Student: The target is a DUF4279 domain-containing protein from an unclassified Pedobacter.

Target sequence: MIEKQNEFGCTLIIDTEEENPRIVTDLTGILSSECLIKGENKVKFKSKDAIPGQFNLYNLWILKVDNRQFPKGYLNSSIELMLDLLDDKKDEMLGVLKRFPKNHLVCHGYFYEVNPYFLFDKKLIERLNYYHIDVEFDIYCLPSIGDLG

Starting nanobody sequence: QVQLQESGGGLVQAGGSLRLSCTVSGRPLGFGGMGWFRQAAGKGREFVAAMGRIGGRTYHTDSVKGRFTISKDSAKNTMYLQMNSLKPEDTAVYYCAHSDLFWPTTNEEDYPNWGQGTQVTVSS

Computed backbone of the complex, before any changes:
């Protein structure tokens, strides 16, 4: 019998506006999980005409952290892991975040049968404050999987 | 497995309004975004509007900008498309779609889950 596990993670999204999103990696050395290049269309066509509205809308640099391997972890654990990745190049990353102010740090999760627990201690708050970034929470408390199926 | 059910379609006179609903079941809206597409008779399916989960980002195709507004009610697990100032060229089957992406996307391939569609007919 497999025990249900909470799923949660943290995603940093940087909109590089008119710049190629690889500039974030170029400036920081931090590899993205994914880059989206504005205007790219992934669907190949036999004609020269692209289908309108079927291409990327933004230049996005995306870094994802999740803790699917941590069945007893807390949501703040994913934020701390994200900050550990950023802190290796913290001055360069702060510069990037100032240069590209349309950025989001999203903490997301599915919690089963219990309410989520959060602890943002003074140290974690100080680390976040260094980067001048907002933290968004997108949390779902779900019934047992059997209730949905 | 995500299931989507559209409602709110119907017949309306030009200049009128409708609100479409898309209820998501089987999984919450989750980590993803939602989109509306439409298909007029004899034409390919086209993008109408999308919303991602982050930062309140939305995108509307140019032909509906200012007339249609996408929104959601997370407590009801429902997305809406408010359609105002309807025109006969808005006549189509409207489909809702769900993606695990946080940002809005216009690409059909980014949406693995689709509803069955609801007919909107705008008469002159």
């Amino acid at each position: 019998m497999i025990e249900k596990q909470n799923e949660f993670g943290c995603t940093l999204i940087i909109d590089t506006e008119e710049e190629n999103p690889r500039i974030v990696t170029d400036l920081t050395g931090i590899l993205s999980s994914e880059c989206l290049i504005k205007g790219e269309n992934k669907v190949k066509f036999k004609s020269k005409d692209a289908i309108p509205g079927q291409f990327n809308l933004y230049n996005l640099w995306i870094l994802k952290v999740d803790n699917r391997q941590f069945p007893k972890g807390y949501l703040n654990s994913s934020i701390e892991l994200m900050l550990d990745l950023l802190d290796d190049k913290k001055d360069e990353m702060l510069g990037v975040l100032k240069r590209f102010p349309k950025n989001h740090l999203v903490c997301h999760g599915y919690f089963y049968e219990v309410n989520p627990y959060f602890l943002f201690d003074k140290k974690l708050i100080e680390r976040l404050n260094y980067y001048h970034i907002d933290v968004e929470f997108d949390i779902y408390c779900l019934p047992s999987i059997g209730d949905l199926g | 497995q995500v299931q989507l059910q559209e409602s709110g379609g119907g017949l309306v006179q030009a200049g009128g309004s409708l609100r479409l609903s898309c209820t998501v079941s089987g999984r919450p809206l989750g980590f993803g975004g939602m989109g509306w597409f439409r298909q007029a008779a004899g034409k390919g399916r086209e993008f109408v509007a999308a919303m991602g989960r982050i930062g309140g980002r939305t995108y509307h195709t140019d032909s509906v900008k200012g007339r249609f507004t996408i929104s959601k009610d997370s407590a009801k697990n429902t997305m809406y498309l408010q359609m105002n100032s309807l025109k006969p060229e808005d006549t189509a089957v409207y489909y809702c779609a769900h993606s695990d992406l946080f940002w809005p996307t216009t690409n059909e391939e980014d949406y693995p889950n689709w509803g069955q569609g609801t007919q909107v007919t705008v008469s002159s």

Tutor: All the structures and binding effects we discuss are computed predictions, not laboratory measurements.

Student: What does T106E, in the binder's CDR3, do?

Tutor: That mutant is predicted to bind worse than the start, which remains our working design. T106 hydrogen-bonds to the backbone of target G53 and F55 and rests against target L57. With glutamate, the model finds no reliable placement for the binder. A long, charged side chain probably cannot replace a short hydroxyl so close to the backbone.

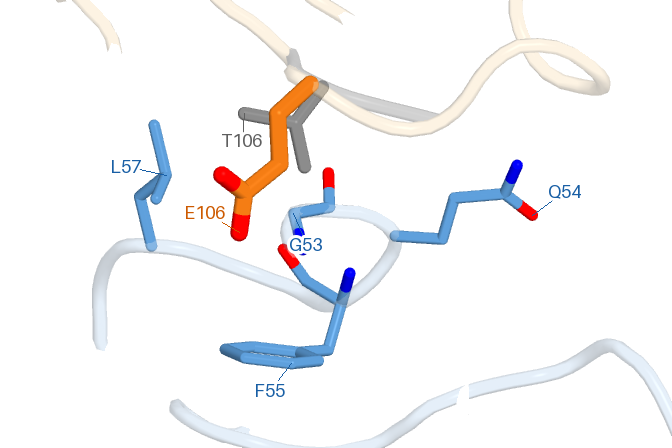
T106E overlaid on the earlier pose, with the old side chain gray, the new one orange, and target G53, Q54, F55 and L57 blue. Here and below, any dashes link polar atoms that lie close in one sampled model; some don't hold up in repeat predictions, and the text doesn't count them.

Student: What about Y59I, in CDR2?

Tutor: It is computed to be unfavorable. The tyrosine lies against target L57, and with isoleucine the binding arrangement becomes uncertain. Isoleucine is hydrophobic too, so the ring's reach or flat shape may be what matters.

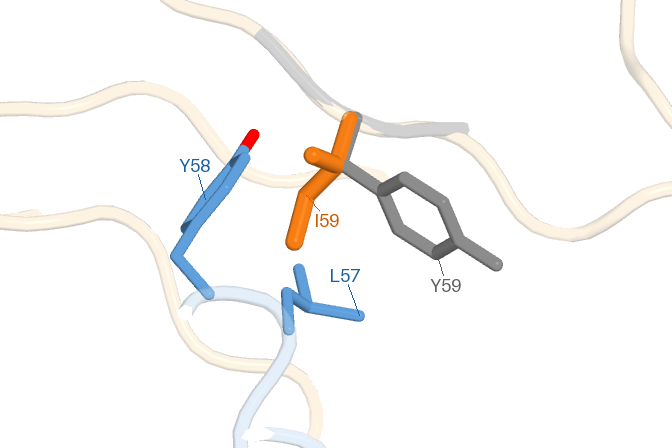
Y59I overlaid on the earlier pose, with target L57 and Y58.

Student: And G30Q, in CDR1?

Tutor: By the model, this mutant is less likely to bind. G30 only grazes target Y110, D138 and Y140, and the mutant has no dependable pose. There may be little room for a side chain, or the loop may need glycine's backbone freedom.

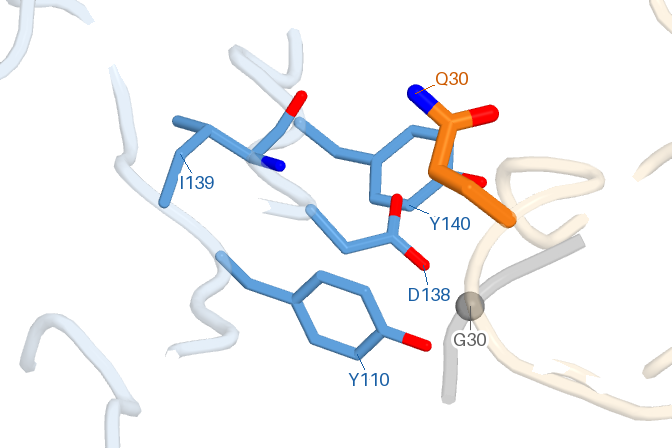
G30Q overlaid on the earlier pose, with target Y110, D138, I139 and Y140.

Student: How does P28T fare in the same loop?

Tutor: It is predicted to bind about as well, and the working design keeps proline. P28 sits against target Y110, Y140 and L142, whereas threonine retains only Y140. That suggests some of this packing is dispensable.

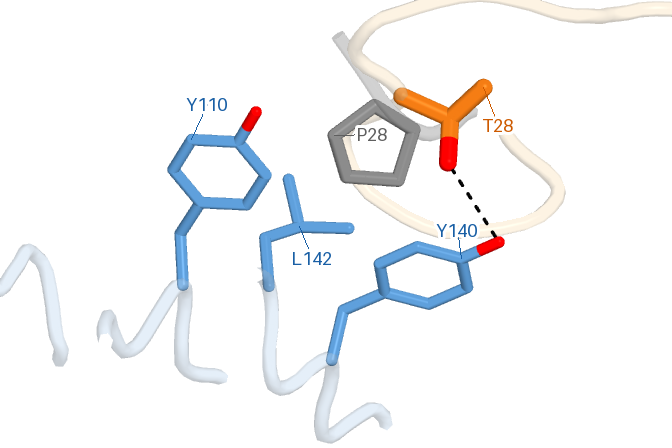
P28T beside target Y110, Y140 and L142.

Student: Back at binder position 59, what does Y59R do?

Tutor: This mutant is predicted to bind worse. A flexible, charged side chain replaces the ring that meets target L57, and the complex cannot be modelled with confidence. Together with isoleucine, this points to a preference for tyrosine's shape beside the leucine.

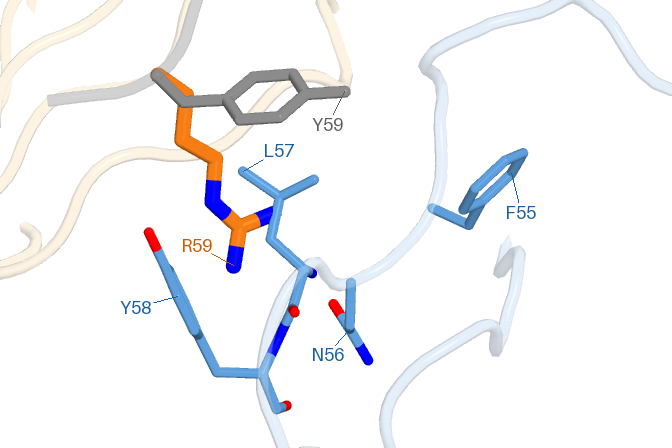
Y59R overlaid on the earlier pose, with target F55, N56, L57 and Y58.

Student: What happens with T106S?

Tutor: It is computed to be neutral and is not carried forward. Serine keeps the hydrogen bonds to the backbone of target G53 and F55 and the packing against L57. Elsewhere, binder R57 gains a hydrogen bond to the backbone of target K102. Since serine is tolerated and glutamate is not, a small hydroxyl side chain seems to be the useful feature.

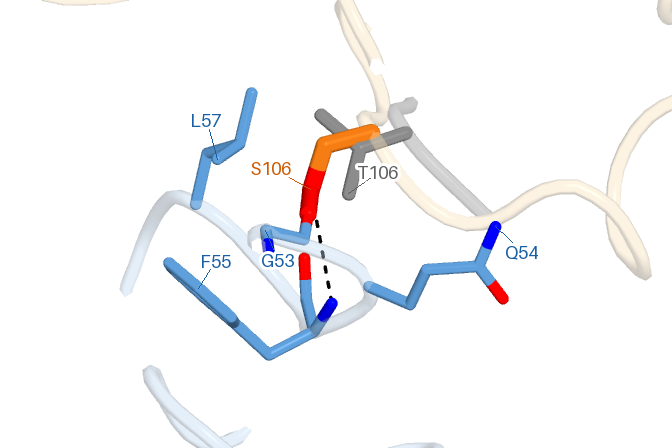
T106S with target G53, Q54, F55 and L57.

Student: And F102E, also in CDR3?

Tutor: The mutation is computed to be unfavorable. F102 nestles against target T11, I13 and H108, while the glutamate mutant has no convincing placement. It likely gives up nonpolar packing and pays to pull a charge away from water.

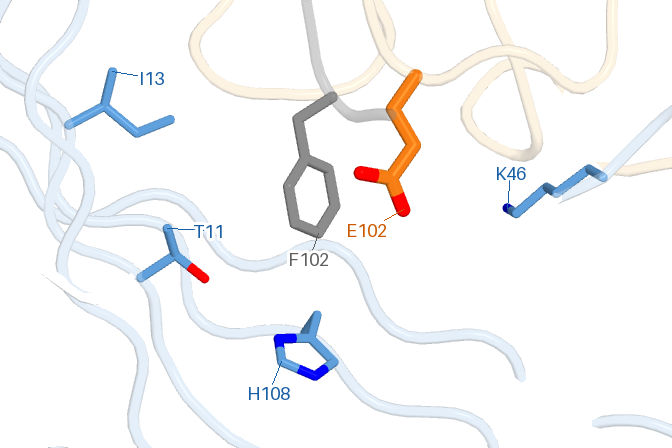
F102E with target T11, I13, K46 and H108.

Student: What about W103V next door?

Tutor: By the model, it is about as likely to bind, so tryptophan stays. W103 covers a hydrophobic patch formed by target I13, L36, L60 and I62. Valine meets target Y58 and L60 instead, and binder F102 loses its contact with target H108. The contacts do not explain why so much smaller a side chain does as well.

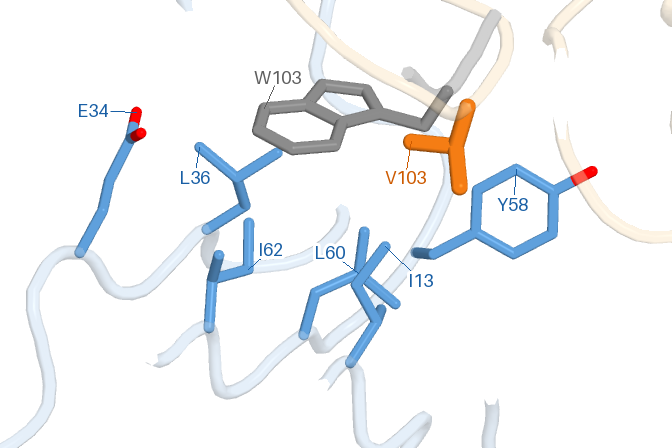
W103V among target I13, L36, Y58, L60 and I62.

Student: How does W103I compare with the working design?

Tutor: It is predicted to bind worse, with no trustworthy pose. Reduced coverage of tryptophan's hydrophobic patch is a tempting explanation, but valine is smaller still and is tolerated. The difference remains unexplained.

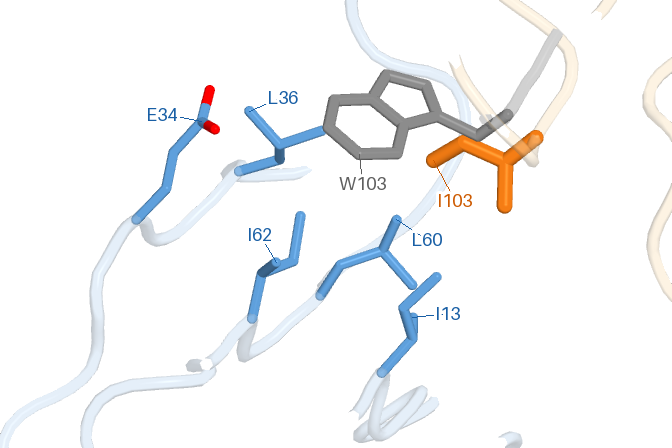
W103I among target I13, E34, L36, L60 and I62.

Student: Further along CDR3, what does E108V do?

Tutor: It makes binding less likely, by the model. E108 only brushes target Q54, yet with valine the binder's placement is uncertain. So light a contact explains little, though a polar residue may suit this part of the loop better.

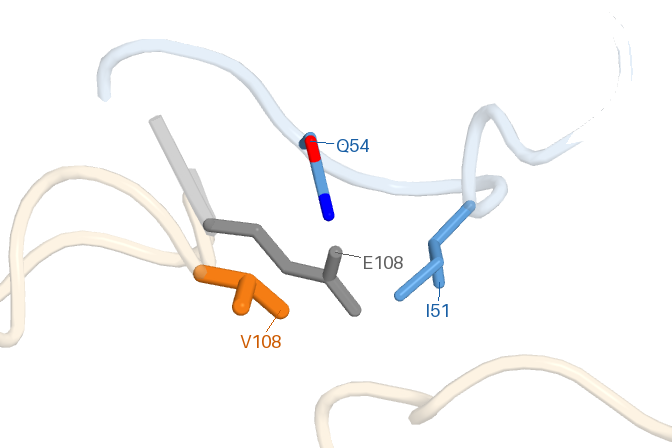
E108V with target I51 and Q54.

Student: And its neighbour, N107P?

Tutor: That is computed to be unfavorable. N107 lies against target Q54 and F55 and hydrogen-bonds to the latter's backbone. The mutant yields no reliable complex. Proline cannot donate a hydrogen bond and restricts the backbone, and either could disturb the fit to this target loop.

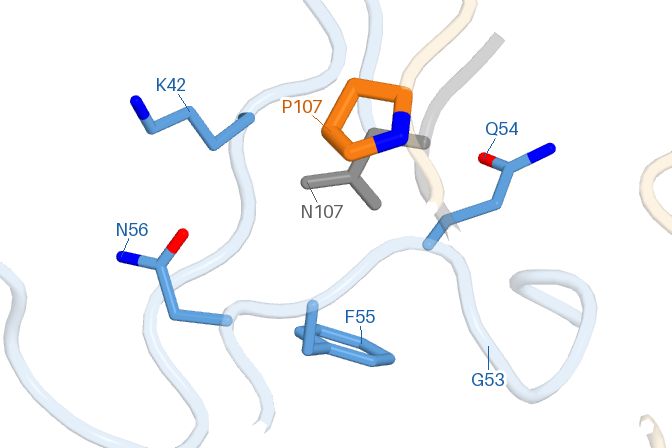
N107P with target K42, G53, Q54, F55 and N56.

Student: What does W103F give?

Tutor: A mutant predicted to bind worse, which the model cannot place confidently. An aromatic ring alone apparently does not reproduce tryptophan's fit against target I13, L36, L60 and I62. Neither size nor aromaticity sorts the outcomes at this position.

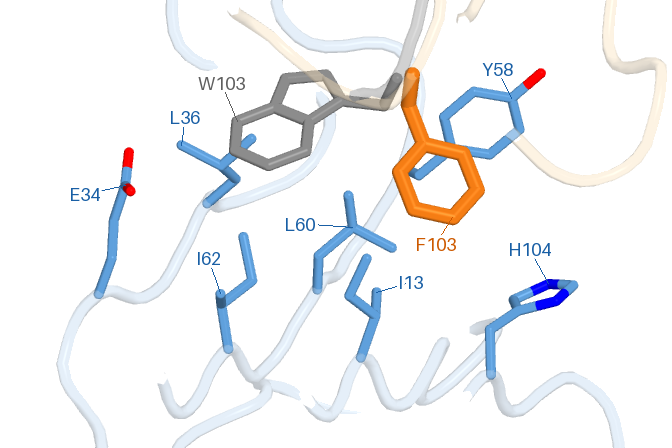
W103F among target I13, L36, Y58, L60, I62 and H104.

Student: What about G55P, in the binder's CDR2?

Tutor: The model rates it less likely to bind. The glycine makes only glancing contact with target H104 and E136, and proline leaves the pose unresolved. Its ring may force a backbone shape that does not suit the loop.

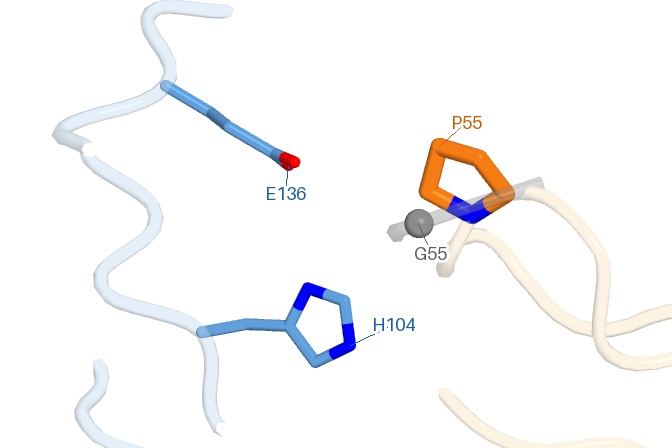
G55P with target H104 and E136.

Student: How does F102N turn out?

Tutor: It is computed to be unfavorable. The ring that meets target T11, I13 and H108 is removed, and no dependable pose emerges. Asparagine is neutral, so charge cannot explain both mutants here. Lost hydrophobic packing is the likelier common cause.

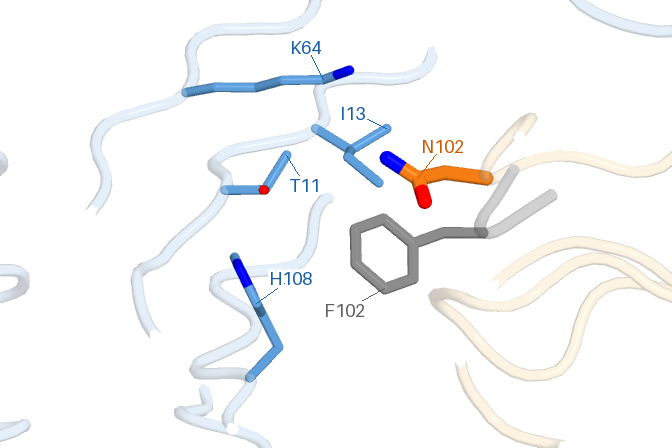
F102N with target T11, I13, K64 and H108.

Student: And G32Y, in CDR1?

Tutor: This mutant is predicted to bind better and becomes the working design. G32 has no steady target contact, whereas tyrosine settles against target Y110. Binder F31 also shifts from target H108 to V106, and binder R53 loses its salt bridge to target D138. The new aromatic contact and the repacking plausibly outweigh that loss.

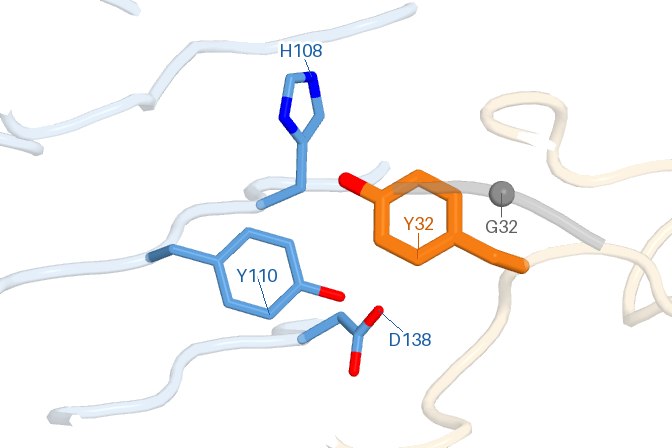
G32Y with target H108, Y110 and D138.

Student: With Y32 in place, what does L101R do in CDR3?

Tutor: It is predicted to bind far better, and the working design now carries both mutations. Leucine has no lasting contact with the target, but arginine forms a salt bridge with target E34. It also comes near the positive charge of target K64. The attraction to the glutamate appears to dominate any repulsion.

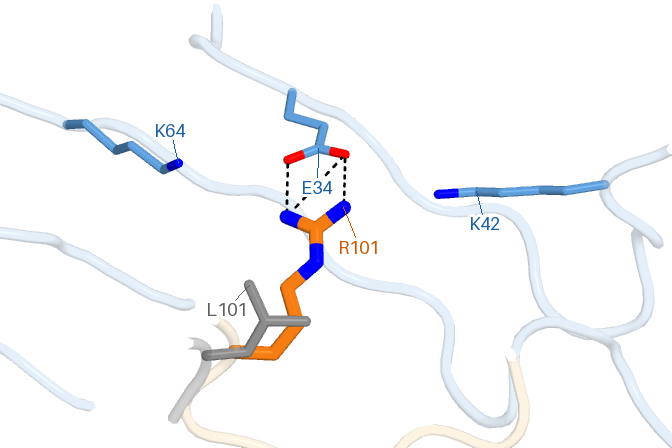
L101R with target E34, K42 and K64.

Student: On that background, what about G55F in CDR2?

Tutor: It is computed to be favorable and joins the working design. The glycine has no steady contact in this background, while phenylalanine fits against target I13, D15, Y58, L60, K102 and H104. The ring probably fills unused space, meeting hydrophobic side chains and the nonpolar parts of polar ones. Proline, tried on the starting design, offers less reach and constrains the backbone more, so its result does not rule out the position.

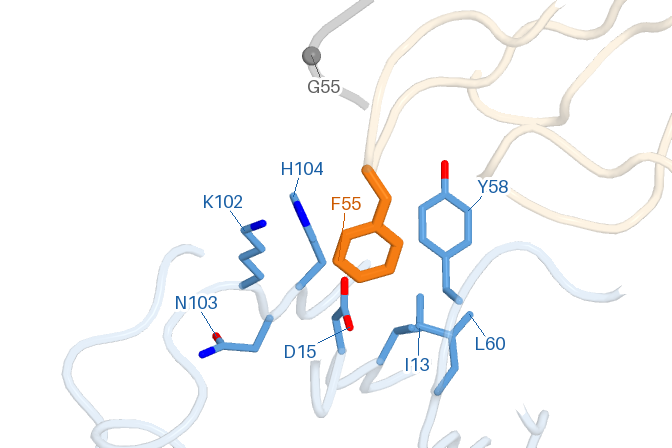
G55F with the old binder overlaid on the new pose, among target I13, D15, Y58, L60, K102 and H104.

Student: Which design comes out best overall?

Tutor: The one combining G32Y, L101R and G55F. It is predicted to bind far better than the start, and its interface is modelled with confidence.

Final sequence: QVQLQESGGGLVQAGGSLRLSCTVSGRPLGFYGMGWFRQAAGKGREFVAAMGRIFGRTYHTDSVKGRFTISKDSAKNTMYLQMNSLKPEDTAVYYCAHSDRFWPTTNEEDYPNWGQGTQVTVSS

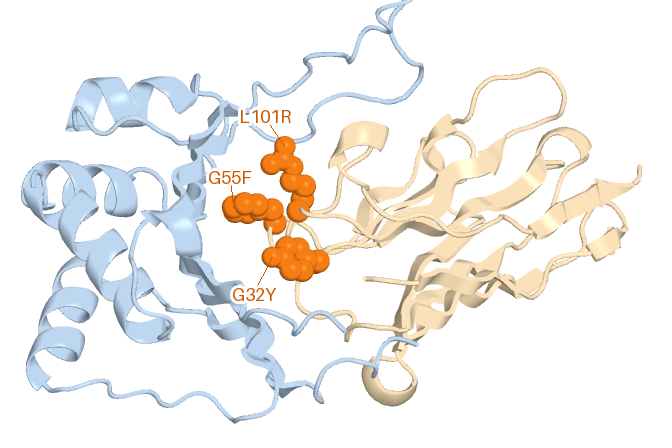
The final complex, with the target pale blue, the binder pale orange, and side chains that differ from the start as orange spheres.

Student: What does this target want from a binder?

Tutor: The predictions favor broad hydrophobic coverage of its strands. Binder I54, F55 and W103 gather around target I13, with W103 extending over L36, Y58, L60 and I62. Binder F102 covers target V106 and H108 in the final model, and binder F31 also meets V106. Tyrosine is favored over glycine at binder position 32, although its contact with target Y110 is not among the steady ones in the final complex, so its benefit may be partly indirect.

Around that core, they favor arginine at binder position 101 to pair with target E34, the largest single predicted gain. The target loop from G53 to L57 is best matched by a small hydroxyl side chain at binder position 106 and asparagine at 107, both hydrogen-bonding to its backbone. Binder E108 lies against target Q54, and binder Y59 against target L57.

In the binder, the predictions argue against glutamate or asparagine at 102, glutamate at 106, isoleucine or arginine at 59, glutamine at 30, valine at 108, and proline at 55 or 107. At 103, valine is tolerated but isoleucine and phenylalanine are not, so tryptophan is the cautious choice. Overall, they favor keeping the established contacts and adding aromatic packing or a complementary charge at positions that do not yet engage the target.